The target was the putative lipoprotein YbaY from Halomonas: MLPFATYLVHGVLILGQEVASFSGATVRVYIEEVSRMDAPAEILAKESISDVHHQAGKASCLDFALRAGPVDPAAHYSVRAHVDLDNNGKLDPGDLVTVESYPVLTFGHPDHVTLHVRKVE

The starting binder was a nanobody (VHH): QVQLQESGGGLVQAGGSLRLSCAVSGSIRIANYMGWYRQAPGKQREFVASISSSGHIDYRDSVKGRFTISRDNAKNTVYLQMNSLKPEDTAVYYCNAHFIRVGDDYRKYFYWGQGTQVTVSS

The site spanned several target strands and their neighbouring loops. At its centre, the target's V99, E100, S101 and P103 met residues from all three CDRs. The binder's CDR3 also reached strand residues V34, H76, S78, R80, V97 and V120 on the target, while its framework residues Y37, R45 and F47 lay against the target loop bearing F107 and H109.

Numbering is sequential along each chain, with no antibody scheme applied. Every structure and outcome here came from prediction, and nothing was measured. Each mutant was made from, and compared with, the best design so far, called the incumbent.

## Mutant 1: S54E

In CDR2, S54 formed a hydrogen bond with target E100. With glutamate there, the design ranked better and became the incumbent. E54 rested against target E100 and made a salt bridge to target R118, while binder W112 gained contact with target H76. The longer, acidic side chain may have helped by reaching a positive charge that serine could not.

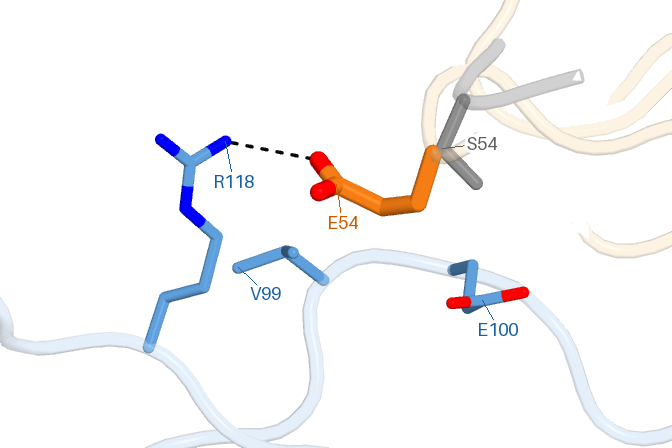
S54E beside target V99, E100 and R118, with the old side chain gray, the new one orange and target residues blue. Here and below, any dashes link polar atoms that lie close in one sampled model; the text goes by what most predictions agree on, which may be fewer bonds.

## Mutant 2: Y106D

The CDR3 residue Y106 lay against target R80. Aspartate in its place ranked far worse. D106 formed a salt bridge with that arginine, but other CDR3 contacts disappeared, including those with target V99 and V120. An aromatic ring offers arginine a broad surface, and charge pairing apparently could not replace it.

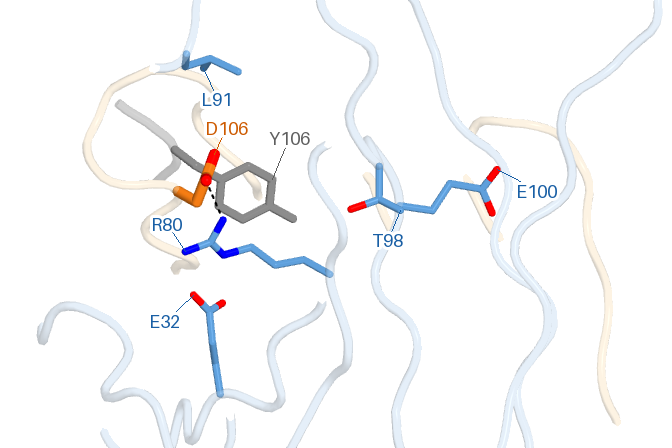
Y106D with target E32, R80, L91, T98 and E100.

## Mutant 3: Y33R

Y33, in CDR1, covered target S101 and P103. The arginine mutant ranked worse. R33 kept both contacts and added a salt bridge to target E100 and a hydrogen bond to the backbone of target S101, although binder K108 lost its bond to that serine. The cost of partly burying a flexible, charged side chain may have outweighed the additions.

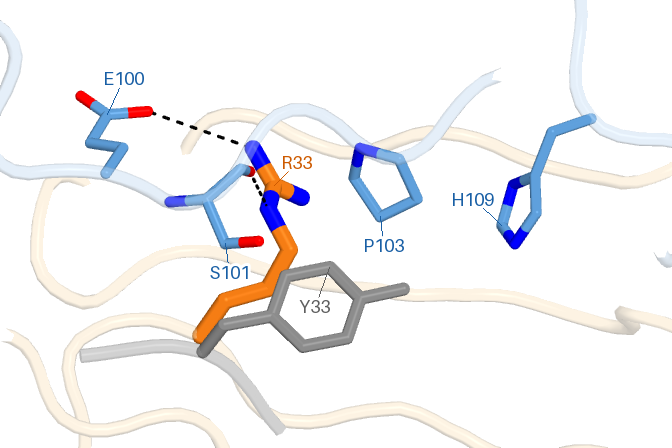
Y33R among target E100, S101, P103 and H109.

## Mutant 4: S53K

S53 of CDR2 only grazed target V99. Substituting lysine gave a design that ranked worse. K53 found no lasting partner on the target, and the contacts offered no clear explanation for the decline.

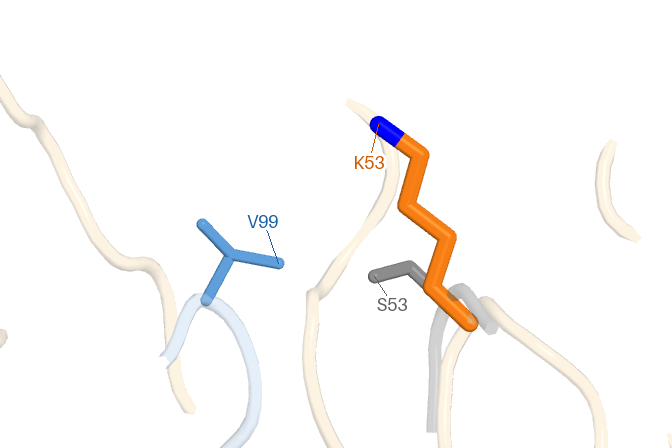
S53K near target V99.

## Mutant 5: K108L

In CDR3, K108 leaned on target V34 and hydrogen-bonded to target S78 and S101. Leucine ranked better and was carried forward alongside E54. L108 retained only the valine contact. Those hydrogen bonds may not have repaid the cost of stripping water from lysine's charge, whereas leucine could sit beside a nonpolar residue without that penalty.

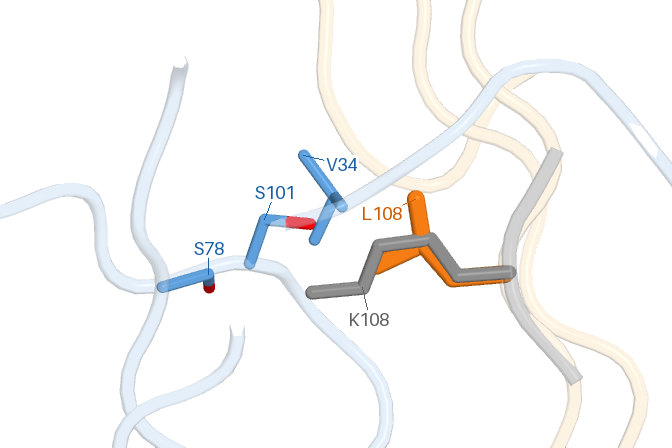
K108L with target V34, S78 and S101.

## Mutant 6: H56Q, Y106S, Y109F, F110I

H56 in CDR2 hydrogen-bonded to target E100 and touched target H116. In CDR3, Y106 met target R80, Y109 met target D38, and F110 covered target V34 and H76. Together, the substitutions ranked far worse.

The binder shifted. Q56 had no stable contact, S106 only brushed the target, F109 moved to target P40, and I110 kept just target V34. Losing the ring at binder position 106 was a plausible cause, given mutant 2, but was not isolated here.

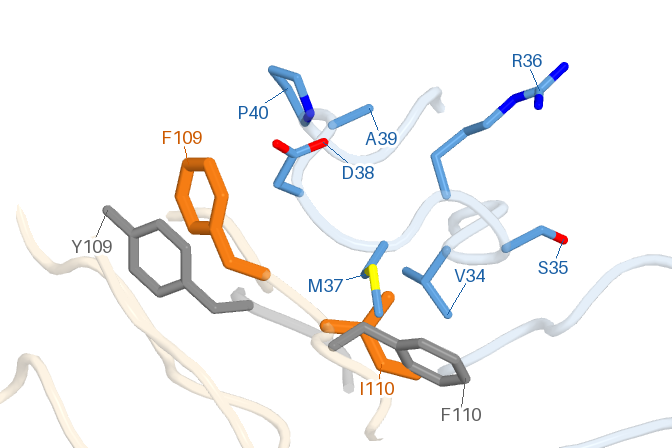
F110I and Y109F along target residues V34 to P40.

## Mutant 7: S52A

The CDR2 residue S52 touched target E100 and hydrogen-bonded to it. Alanine, which lacks the hydroxyl, ranked worse. A52 stayed in contact but could not make the bond. Binder H56 also let go of target E100, and binder E54 of target V99, suggesting that the hydroxyl helped position the surrounding loop.

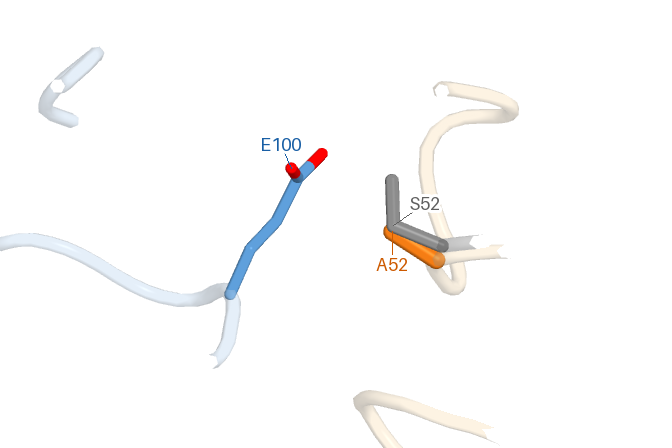
S52A next to target E100.

## Mutant 8: R101S, L108G, Y109T, F110L

All four positions lay in CDR3. R101 had no consistent partner, L108 touched target V34, Y109 touched target D38, and F110 lay on target V34 and H76. This combination ranked better, and all four substitutions joined the incumbent.

Binder S101 remained free, and G108 and T109 made only glancing contacts. L110 nestled against target V34, R36 and H76 and formed a backbone-to-backbone hydrogen bond with target S35. Binder Y33 and N96 also engaged target H76, which binder Y37 left. Smaller side chains may have let CDR3 settle against the target's main chain, though no single substitution could be credited.

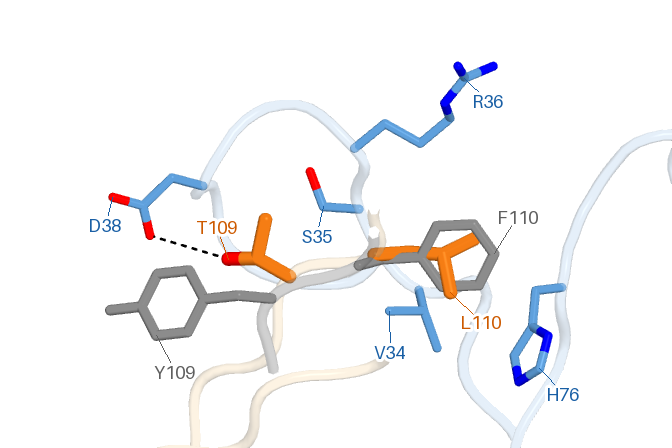
F110L and Y109T with target V34, S35, R36, D38 and H76.

## Mutant 9: E54S

Binder E54 now touched target V99 and E100 and paired with target R118. Restoring serine left the ranking about the same, so the incumbent kept E54. S54 hydrogen-bonded to target E100 through both backbone and side chain, while binder H56 lost its contacts. The new bonds may have offset the losses, so glutamate's earlier advantage seemed to depend on context.

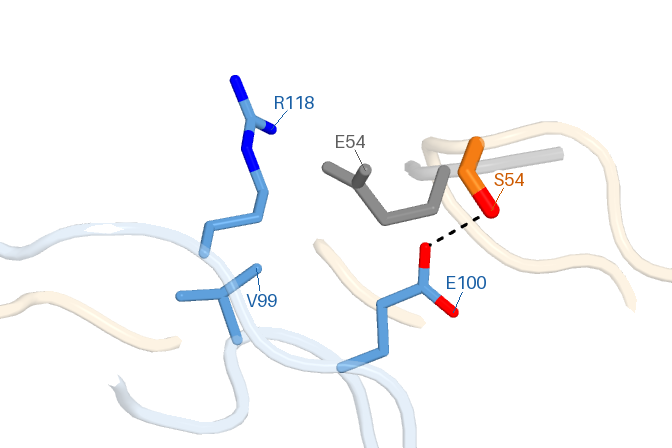
E54S with target V99, E100 and R118.

## Mutant 10: Y106R

Binder Y106 still rested on target R80. With arginine substituted, the design ranked worse. R106 touched target R80 and L91 and bonded to the backbone of target T98, while binder H56 disengaged. The long side chain probably preserved some of tyrosine's packing, but at the price of bringing two positive charges together.

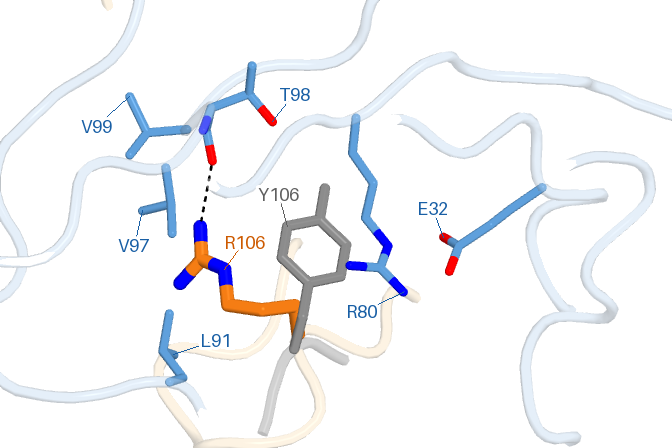
Y106R among target residues including R80, L91 and T98.

## Mutant 11: V102A, Y106D, R107T, L110F

Within CDR3, V102 contacted target V97 and V120, Y106 contacted target R80, and R107 bonded to the backbone of target D38. L110 engaged target V34, S35, R36 and H76. The mutant ranked far worse. Its position on the target could not be predicted reliably, leaving no new contacts to interpret. Y106D had been damaging alone and was a likely contributor.

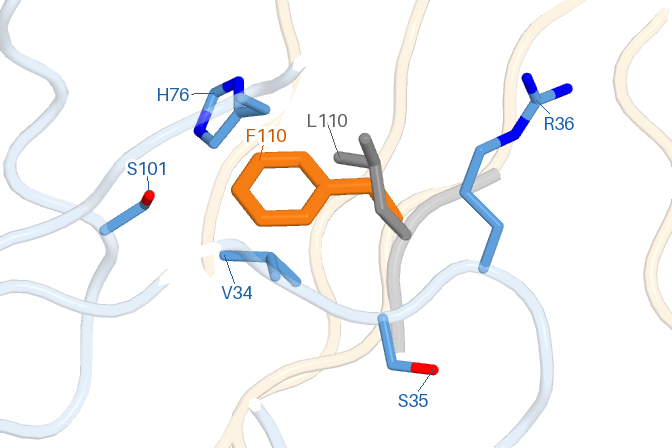
L110F, laid onto the incumbent's pose, with target V34, S35, R36, H76 and S101.

## Mutant 12: S53N, R107K, G108T, L110G

Binder S53 and G108 skimmed the target, R107 bonded to the backbone of target D38, and L110 sat against target V34, R36 and H76. The ranking was essentially unchanged, and the incumbent stayed.

N53 remained peripheral, and K107 bonded to the backbone of target A39. G110 lost leucine's packing but kept the backbone bond to target S35. T108 touched target V34 and hydrogen-bonded to target E32 and S35, possibly making up for the missing leucine.

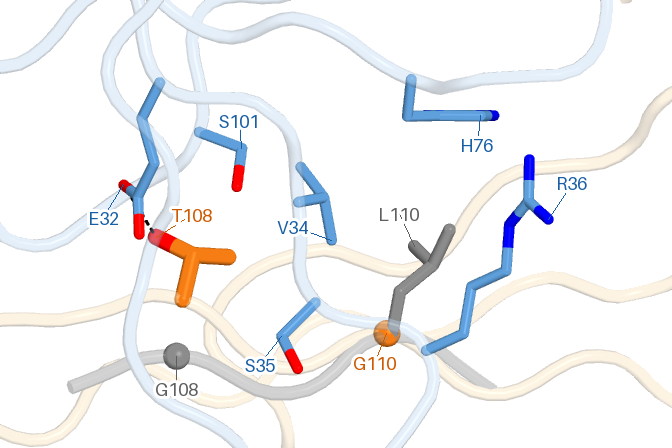
G108T and L110G with target E32, V34, S35, R36, H76 and S101.

## Mutant 13: S52I, E54S, H98R, D105T

In CDR2, S52 bonded to target E100 and E54 paired with target R118. In CDR3, H98 touched target V34 and bonded to target S101, while D105 grazed target L91. This set ranked far worse.

The binder adopted a different pose. I52 lay on target V99, E100 and R118, S54 had no steady partner, and T105 stayed marginal. R98 sat close to the positive charge of target R80. Repulsion there and loss of the S52 hydroxyl were both plausible causes.

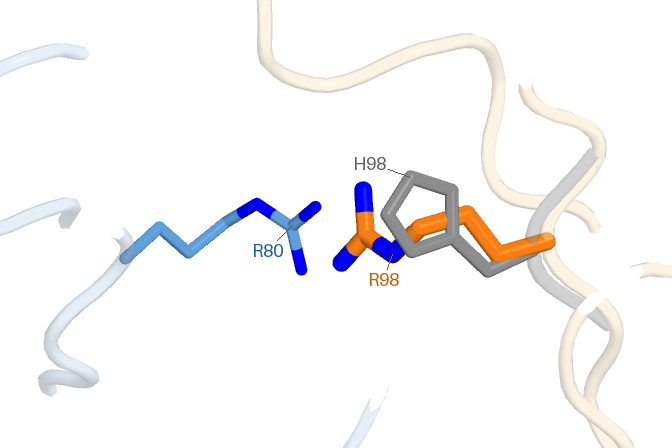
H98R and target R80, with the old binder laid onto the new pose.

## Mutant 14: G103F

G103 in CDR3 made only faint contact with target L91. Phenylalanine ranked worse. Its ring found no stable place on the target, and the adjacent V102 lost contact with target V97. Glycine may have allowed a loop shape that held this binder valine in place.

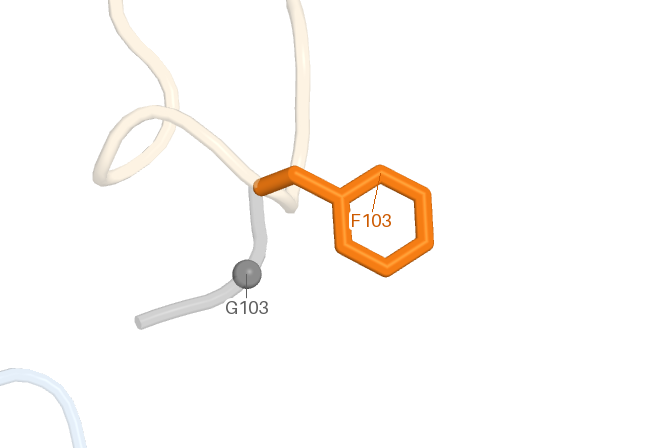
G103F, with no target residue close enough to be drawn.

## Mutant 15: H56K

H56 of CDR2 bonded to target E100 and lay against target H116. Lysine ranked about level with it and was not adopted. K56 scarcely reached target E100, and binder E54 lost contact with target V99. As in mutant 9, the histidine's contacts appeared dispensable.

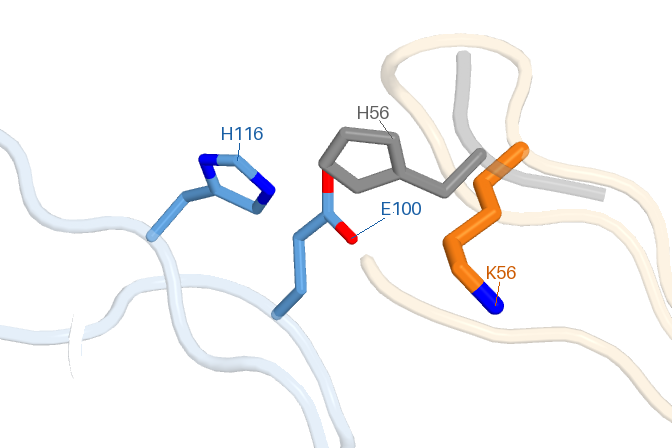
H56K beside target E100 and H116.

## Mutant 16: Y33N, S52Y, Y106L, T109V

Binder Y33 covered target H76, S101 and P103, S52 bonded to target E100, Y106 met target R80, and T109 skirted the target loop around R36. The resulting design ranked far worse.

N33 kept only target S101, Y52 touched target E100 and Y102 without serine's hydrogen bond, L106 met target R80 and V97, and V109 met target M37. Binder E54 lost its salt bridge as the CDR2 contacts rearranged. Three of these positions had tolerated single substitutions poorly, so the damage may have been shared.

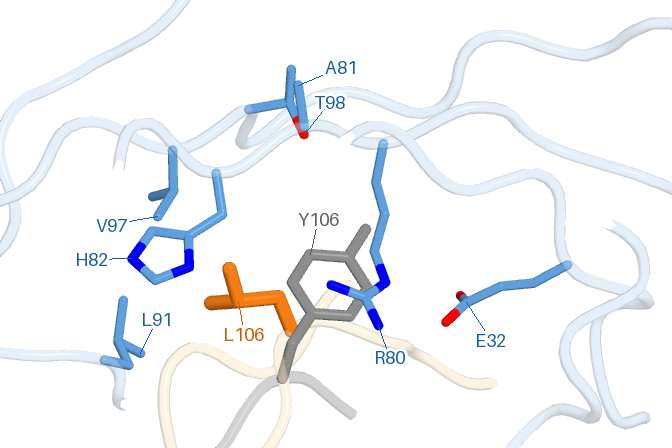
Y106L among target residues including R80, L91 and V97.

## What the target wants

The best design overall was mutant 8: QVQLQESGGGLVQAGGSLRLSCAVSGSIRIANYMGWYRQAPGKQREFVASISSEGHIDYRDSVKGRFTISRDNAKNTVYLQMNSLKPEDTAVYYCNAHFISVGDDYRGTLYWGQGTQVTVSS

It carried S54E, R101S, K108G (by way of leucine), Y109T and F110L. It ranked far better than the starting nanobody, and its interface was predicted with confidence.

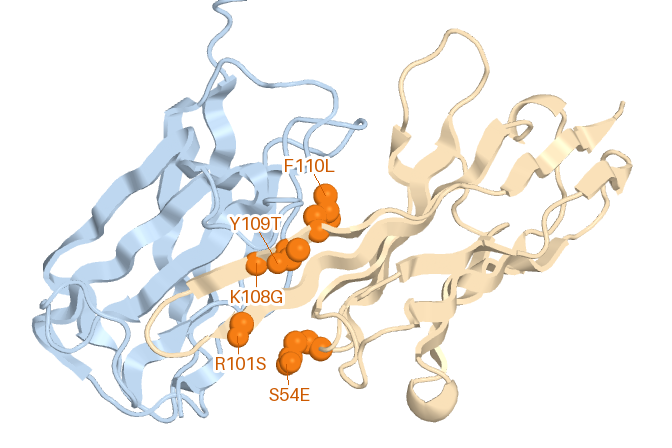
The final complex, with the target pale blue, the binder pale orange and side chains that differ from the start as orange spheres.

The predictions favored tyrosine at binder position 106 against target R80, tyrosine at 33 over target S101 and P103, and a small hydroxyl at 52 for target E100. Glutamate at binder position 54 suited target R118, although serine later did about as well. Binder V102 on target V97 and V120, H98 on target S101, and the framework on target F107 and H109 also carried the modelled interface, but were never varied alone.

Along the target's V34 to R36 stretch, the predictions favored uncharged, modestly sized residues at binder positions 108 to 110, with a backbone hydrogen bond to target S35. They disfavored the charged replacements tried at binder positions 33 and 106, lysine at 53, a bulky ring at 103, and loss of the hydroxyl at 52. A new salt bridge did not make up for giving up either of those tyrosines.